The target was a cysteine methyltransferase from the Microgenomates group, possibly a single domain of it. The site of interest combined helices and loops, with aromatic side chains lying among charged ones.

Target sequence: MDKSGCPRYHSKRNEFFRQVYRVVTQIPRGKVITYGAVAKALGTRNSRLVGWALHGNKNLKVPCHRVVFKDGGLAPHYVFGGEKEQRKRLEKEGIKFIDGKVDLKKYSWQPDQSRS

The starting design was a 94-residue minibinder: NHHEKVPRSPEEQRLGRELLRAARDGRATKEQVQRAVLDYYIEVRESDQPPPPEDLQAVTAAISRISAAVDAGEDPTAAADALLATLRAVSDFQ

Computed backbone of the complex, before any changes:
């Protein structure tokens, strides 16, 4: 069985990925957002597709290190060096960690659109 | 919304495990494996009822090993096997 859980490539998925990068680029230094909140900002519940977009990102100017899990945890699959590198980048921005997690009450950011 | 969603169904979890087995057997591409692993990991981490911390740590460690093997150009089979075992335990959570 060679079929993946990832559907075949199509143009609507490319546009969704570009929208993910636009939202993520708006996240201020020293703030974070969750995968689910990015999806919600784009009118979907598909956090997995957000994850795919960020995992495929090769542009270091897109601050994908600022996307964290619902519990404040980091991504072992973070594309530029895994969880260790993601933590290092967030620490350089002044984010403090408690038990390896970001305090979302203190550091979370919300897009100015798409709140419902 | 996603905050109130039920956990992934047993059939969906079984299909994800079948993709990981295909990757172990060399029947799936490296990118397919990475995306399948990412897909299940995000679903688990974004769940309203996440698994116990030790199971989540095991999934995280297995994903880190697969990522490291892929980055090094190594065969990720042993790490994929460990992840499959961990995902079986996680799917029995709740």

All structures and outcomes here were computed by a prediction model, not measured, and real binding may differ. Each step changed the best design so far, called the reference.

## Step 1: R45G + E46K + S64T

The binder's Arg45 and Glu46 lay in helix 2 and Ser64 in helix 3. Their contacts were unknown, since the starting design could not be placed reliably on the target. The predicted binding outlook was negative, and the start remained the reference. The variant had no reliable placement either, so contacts could not explain the loss.

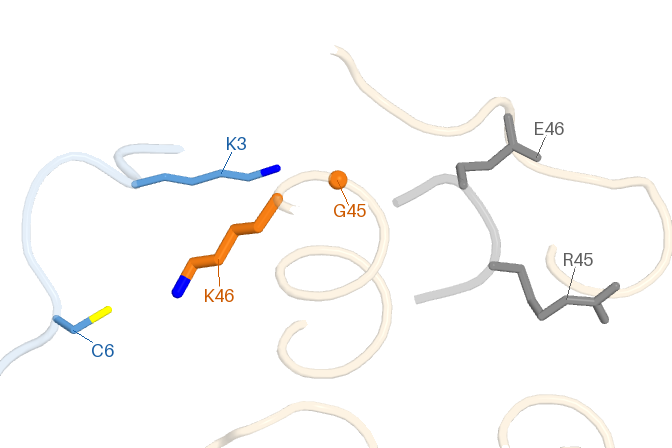
E46K and R45G near target Lys3 and Cys6, with the old binder laid onto the new pose, old side chains gray, new ones orange and target residues blue. Dashes in these pictures mark polar contacts in a single prediction; only those that persist from model to model count as bonds in the text.

## Step 2: T60D + I66V

Binder Thr60 and Ile66, in helix 3, likewise had no assignable contacts. Against the target, the variant was predicted to perform better than the reference, and replaced it. The binder now had a defined pose, though neither new residue steadily touched the target. Any benefit was probably indirect.

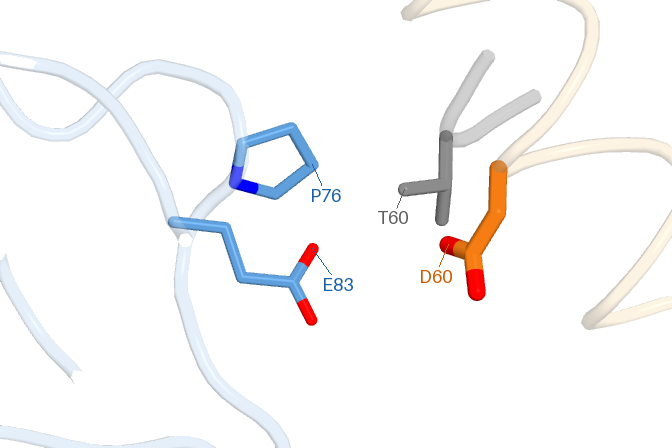
T60D, shown with target Pro76 and Glu83.

## Step 3: E46H

Binder Glu46 rested against target Tyr35, Phe69 and Lys70 and hydrogen-bonded to the backbone of Gly36 and Lys70. The change registered as a predicted regression and was dropped. With histidine, the pose became uncertain. A carboxylate can accept hydrogen bonds from several backbone NH groups at once, an arrangement that an imidazole ring probably could not reproduce.

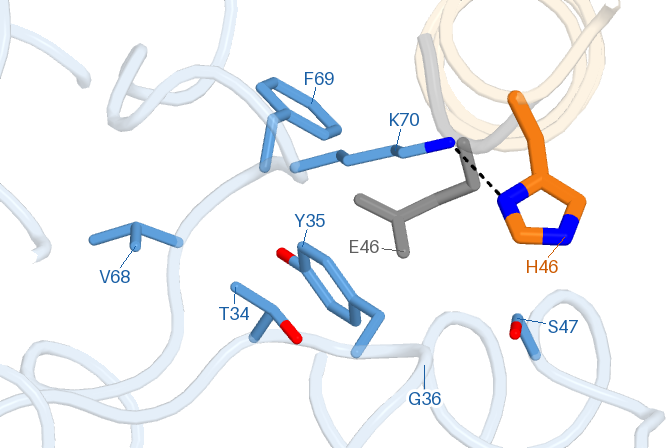
E46H among target Tyr35, Gly36, Phe69 and Lys70.

## Step 4: G26P

Gly26 sat in a binder loop, without lasting target contact. The computed binding outlook was positive, and the change was kept. Proline also stayed off the target. Its ring restricts the backbone, so it may have steadied the loop.

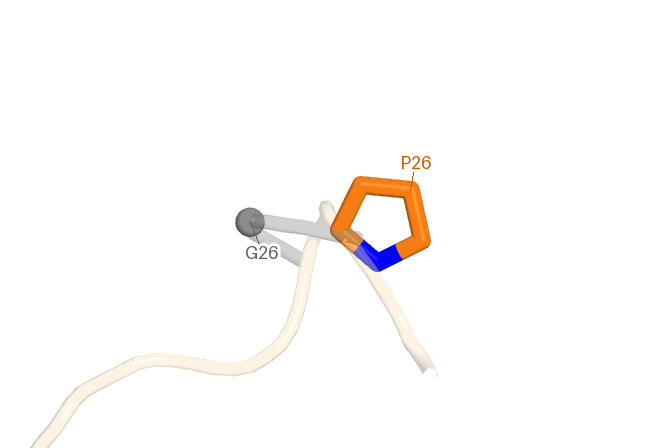
G26P, with no target residue close enough to draw.

## Step 5: S47E + D48Q

In the loop after helix 2, binder Ser47 grazed target Lys70, and binder Asp48 formed a salt bridge with it. The variant was predicted to perform far worse than the reference and was discarded. No dependable pose emerged. Losing the salt bridge or crowding the loop with glutamate could each have contributed.

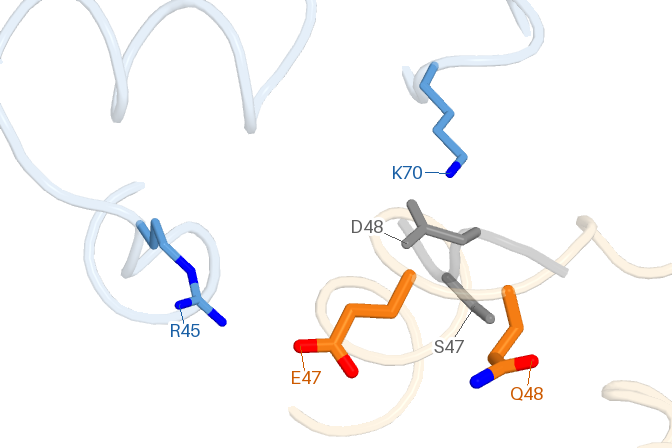
S47E and D48Q, shown with target Arg45 and Lys70.

## Step 6: D39E + R45Y + I63S

Binder Asp39, in helix 2, lay against target Arg48 and Trp52, hydrogen-bonding to the latter. Binder Arg45 touched target Phe69 and formed a salt bridge with Asp71, while Ile63 in helix 3 had no steady partner. The prediction was a large regression, and the reference stood. The variant could not be placed with confidence. Tyrosine cannot form the salt bridge, the longer glutamate may have misaligned the hydrogen bond, and serine may have weakened the fold, but these effects were not separated.

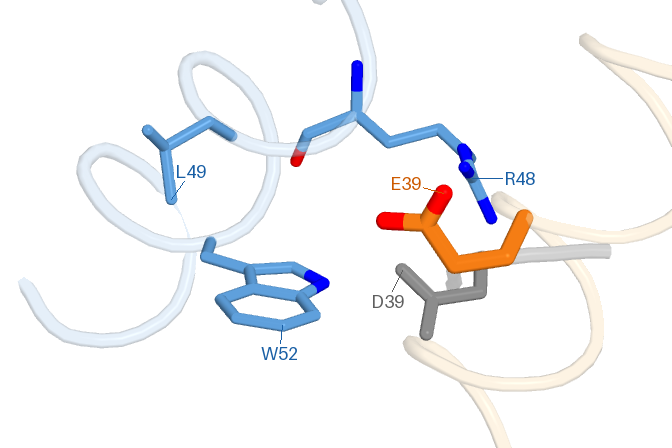
D39E near target Arg48, Leu49 and Trp52, with the variant laid onto the earlier design's pose.

## Step 7: K5R + A22K + Y41R

Binder Tyr41, in helix 2, leaned on target Phe69 and Pro76. Lys5, in a binder loop, and Ala22, in helix 1, made no consistent contact. The modelled binding outlook was positive, and all three changes were carried forward. Arg41 kept the same partners, the other two stayed off the target, and binder Leu38 lost its contact with target Gly51. Arginine's long hydrocarbon stem apparently could stand in for the ring, but no single change could be credited.

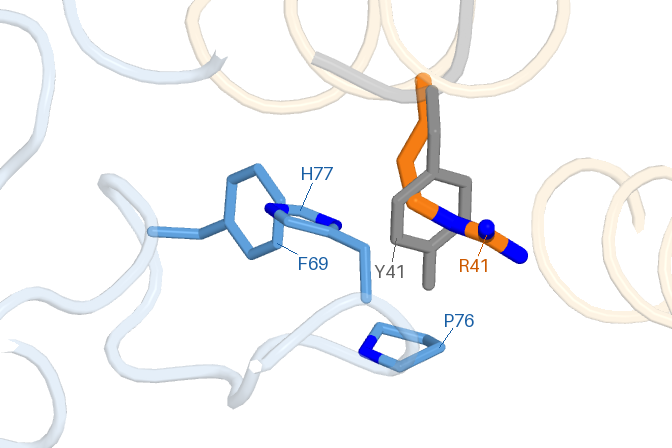
Y41R beside target Phe69, Pro76 and His77.

## Step 8: K30P + P51Y

Neither binder Lys30, in helix 2, nor Pro51, in the following loop, steadily engaged the target. The variant was predicted to outperform the reference and took its place. The new residues made no steady contacts either, and binder Arg35 eased away from target Trp52. The contacts did not explain the gain, which may have arisen within the binder's fold.

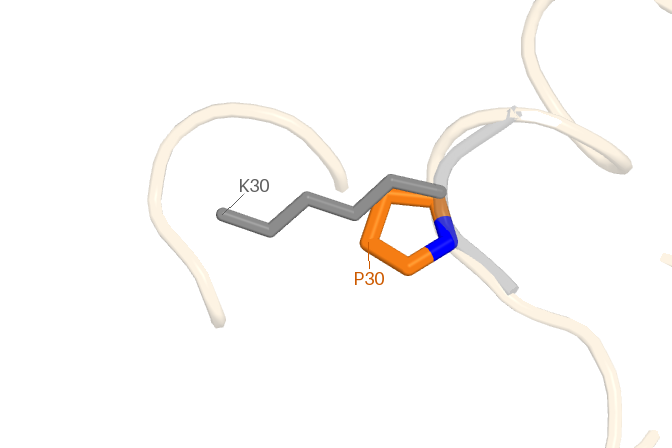
K30P, with no target residue near enough to show.

## Step 9: R35K + L38Q + S47D

On binder helix 2, Arg35 brushed target Trp52, and Leu38 nestled against Trp52, His55 and His77. Binder Ser47 made a backbone hydrogen bond to target Lys70. The computed result was a large regression, so none was kept. The pose was no longer well defined. Polar glutamine plausibly suited the aromatic patch less than leucine did, though the other changes may have mattered too.

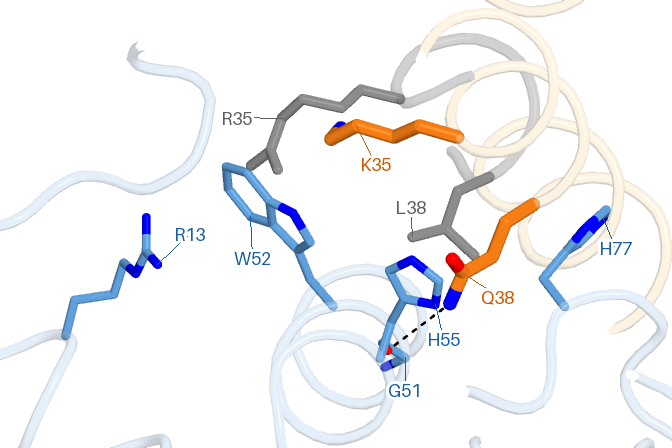
L38Q and R35K, shown with target residues including Trp52, His55 and His77.

## Step 10: L38T + D39V + D48E

Binder Leu38 occupied that aromatic patch, and Asp39 now had a salt bridge to target Arg48 alongside its hydrogen bond to Trp52. Binder Asp48 by now only skimmed target Lys70. The predicted binding outlook was strongly negative, and the reference stayed.

Thr38 hydrogen-bonded to His55 and touched His77 but lost Trp52. Val39 still lay against Arg48 and Trp52 without either polar bond, and Glu48 still skimmed Lys70. New packing of binder Glu11 against Arg48 and binder Arg35 against Trp52 did not compensate, suggesting that mere contact could not replace matched chemistry.

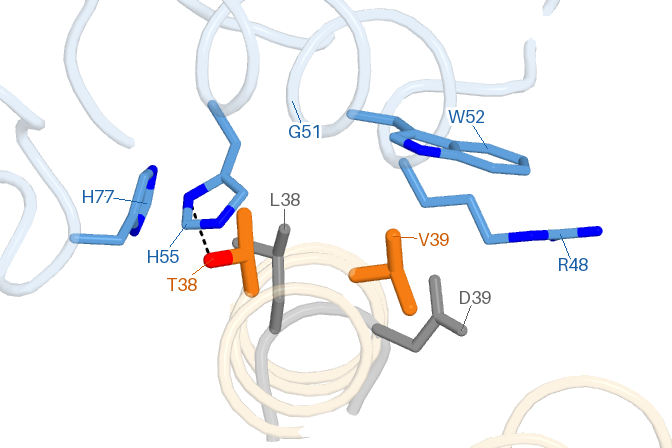
L38T and D39V beside target Arg48, Trp52, His55 and His77.

## Step 11: L56P

Binder Leu56, in helix 3, made glancing contact with target Asp71. The variant was predicted to perform worse than the reference and was set aside. Proline lost that contact and, lacking a backbone NH, may also have disturbed the helix.

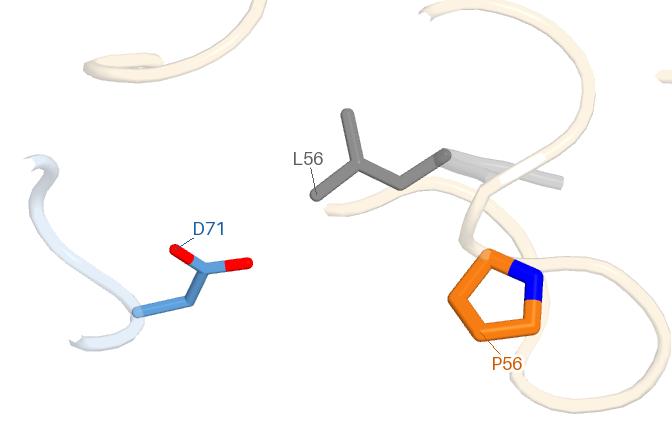
L56P, shown with target Asp71.

## Step 12: D39K + R41Q + D48Q

Binder Asp39 bonded to target Arg48 and Trp52, Arg41 lay on Phe69 and Pro76, and Asp48 just reached Lys70. The changes amounted to a large predicted regression and were dropped. No trustworthy pose remained. Lysine facing the positive Arg48 was a plausible cause, though it was not tested alone.

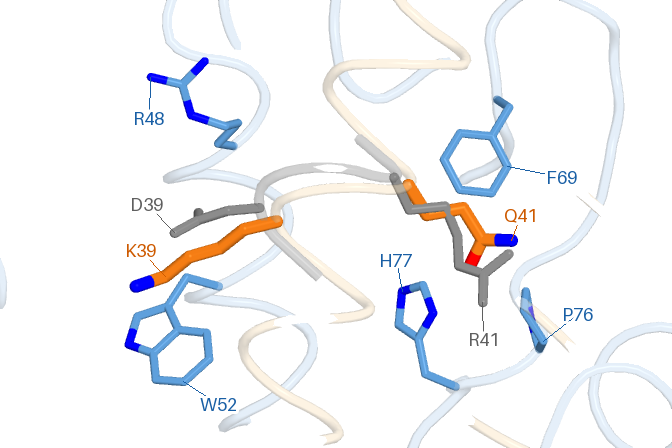
R41Q and D39K, shown with target Arg48, Trp52, Phe69 and Pro76.

## Step 13: L15Q + E46L

Binder Leu15, in helix 1, pressed against target Arg48. Binder Glu46 held its hydrogen bonds to the target backbone while lying among target Tyr35, Ser47, Phe69 and Lys70. The expected binding outlook was strongly negative, leaving the reference unchanged. The variant's placement was uncertain. Leucine's side chain cannot accept hydrogen bonds, which fits the reading of step 3, although L15Q may have added to the loss.

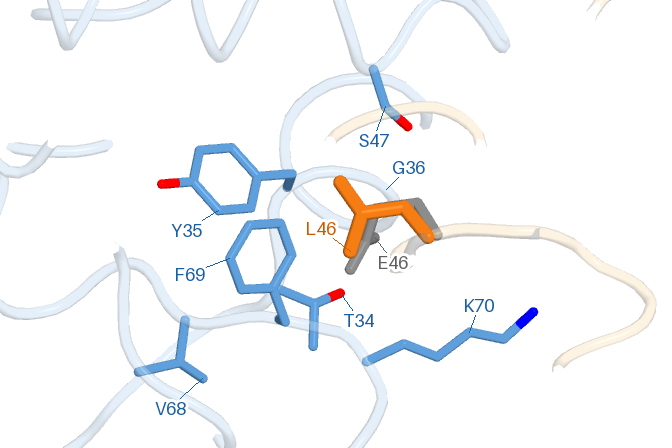
E46L among target Tyr35, Gly36, Phe69 and Lys70, with the variant laid onto the earlier design's pose.

## Step 14: R41T + R45Y + E46Y

All three binder residues touched target Phe69. Arg41 also met Pro76, Arg45 paired with Asp71, and Glu46 bonded to the target backbone. The variant was predicted to fare far worse than the reference and was rejected. It had no reliable pose. Aromatic rings apparently were no substitute for the charged groups, though the shorter Thr41 may have shared the blame.

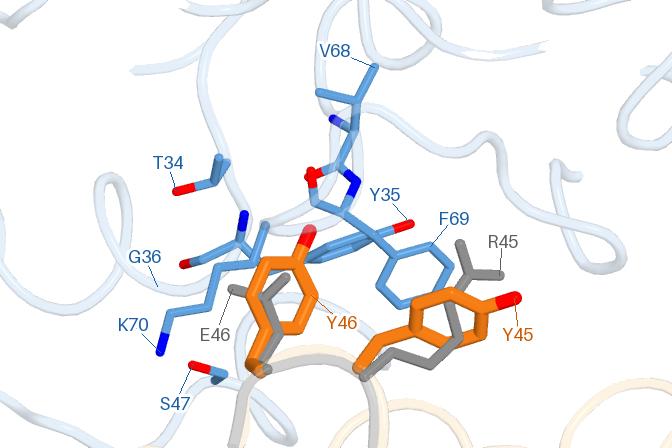
E46Y and R45Y near target Tyr35, Gly36, Phe69 and Lys70, with the variant laid onto the earlier design's pose.

## Step 15: I42F + S67A

Binder Ile42, in helix 2, fitted against target Ser47, Arg48, Gly51 and Phe69, while Ser67 in helix 3 had no regular contact. The model returned a large regression, and neither change was kept. Phe42 reached target Tyr35 and His77 but left Ser47, and Ala67 stayed off the target. Binder Asp39 lost its packing against Arg48, as did Arg41 against Phe69. The bulkier ring may have pushed its neighbours off their partners.

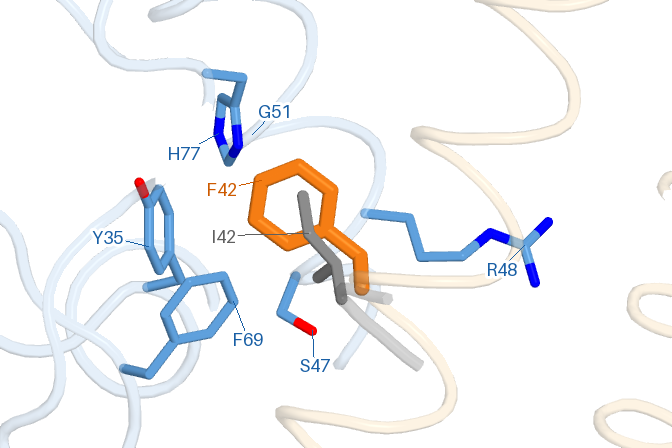
I42F among target Tyr35, Ser47, Arg48, Gly51, Phe69 and His77.

## Step 16: R41L + E46Y

Binder Arg41 rested on target Phe69 and Pro76, and Glu46 bonded to the backbone of target Gly36 and Lys70. The predicted binding outlook was strongly negative, and the reference held. The pose was again unresolved. Loss of the carboxylate was the likely reason, although R41L could not be excluded.

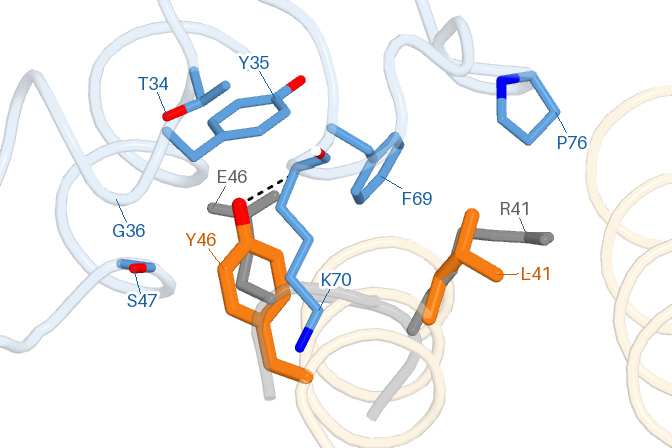
E46Y and R41L near target Gly36, Phe69, Lys70 and Pro76, with the variant laid onto the earlier design's pose.

## The resulting design

The best design came from step 8 and carried K5R + A22K + G26P + K30P + Y41R + P51Y + T60D + I66V. It was predicted to be far better than the start, with a confidently modelled interface.

Final sequence: NHHERVPRSPEEQRLGRELLRKARDPRATPEQVQRAVLDYRIEVRESDQPYPPEDLQAVDAAISRVSAAVDAGEDPTAAADALLATLRAVSDFQ

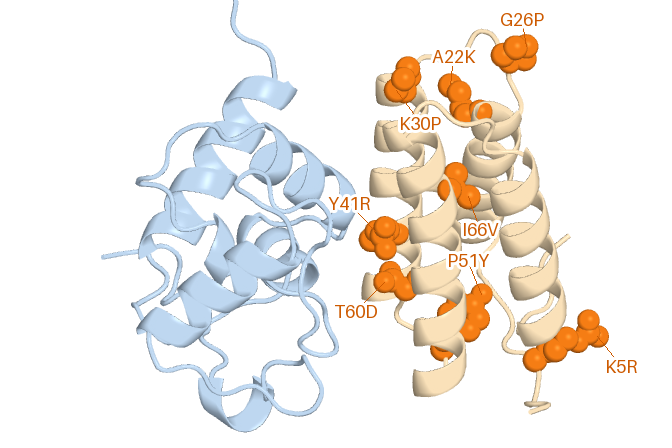
The whole final complex, with the target pale blue, the binder pale orange and side chains that differ from the start as orange spheres.

The predictions favored an interface carried by binder helix 2. Its polar anchors were glutamate at 46 for the backbone of target Gly36 and Lys70, aspartate at 39 for Arg48 and Trp52, and arginine at 45 for Asp71. Packing came from leucine at 38 on the aromatic patch, isoleucine at 42 over Gly51, and arginine or tyrosine at 41 on Phe69 and Pro76. Binder Glu11, Glu43 and Leu15 also engaged target Arg48, despite the like charge of binder Arg14 nearby, and binder Ser47 made a backbone hydrogen bond to Lys70. Of these positions, only 46 was changed alone, so the other preferences were less certain.

The predicted gains came with changes mostly outside the interface. The predictions argued against replacing the acids at 39 and 46, making 38 polar, enlarging 42, altering the loop at 47 and 48, or placing proline at 56.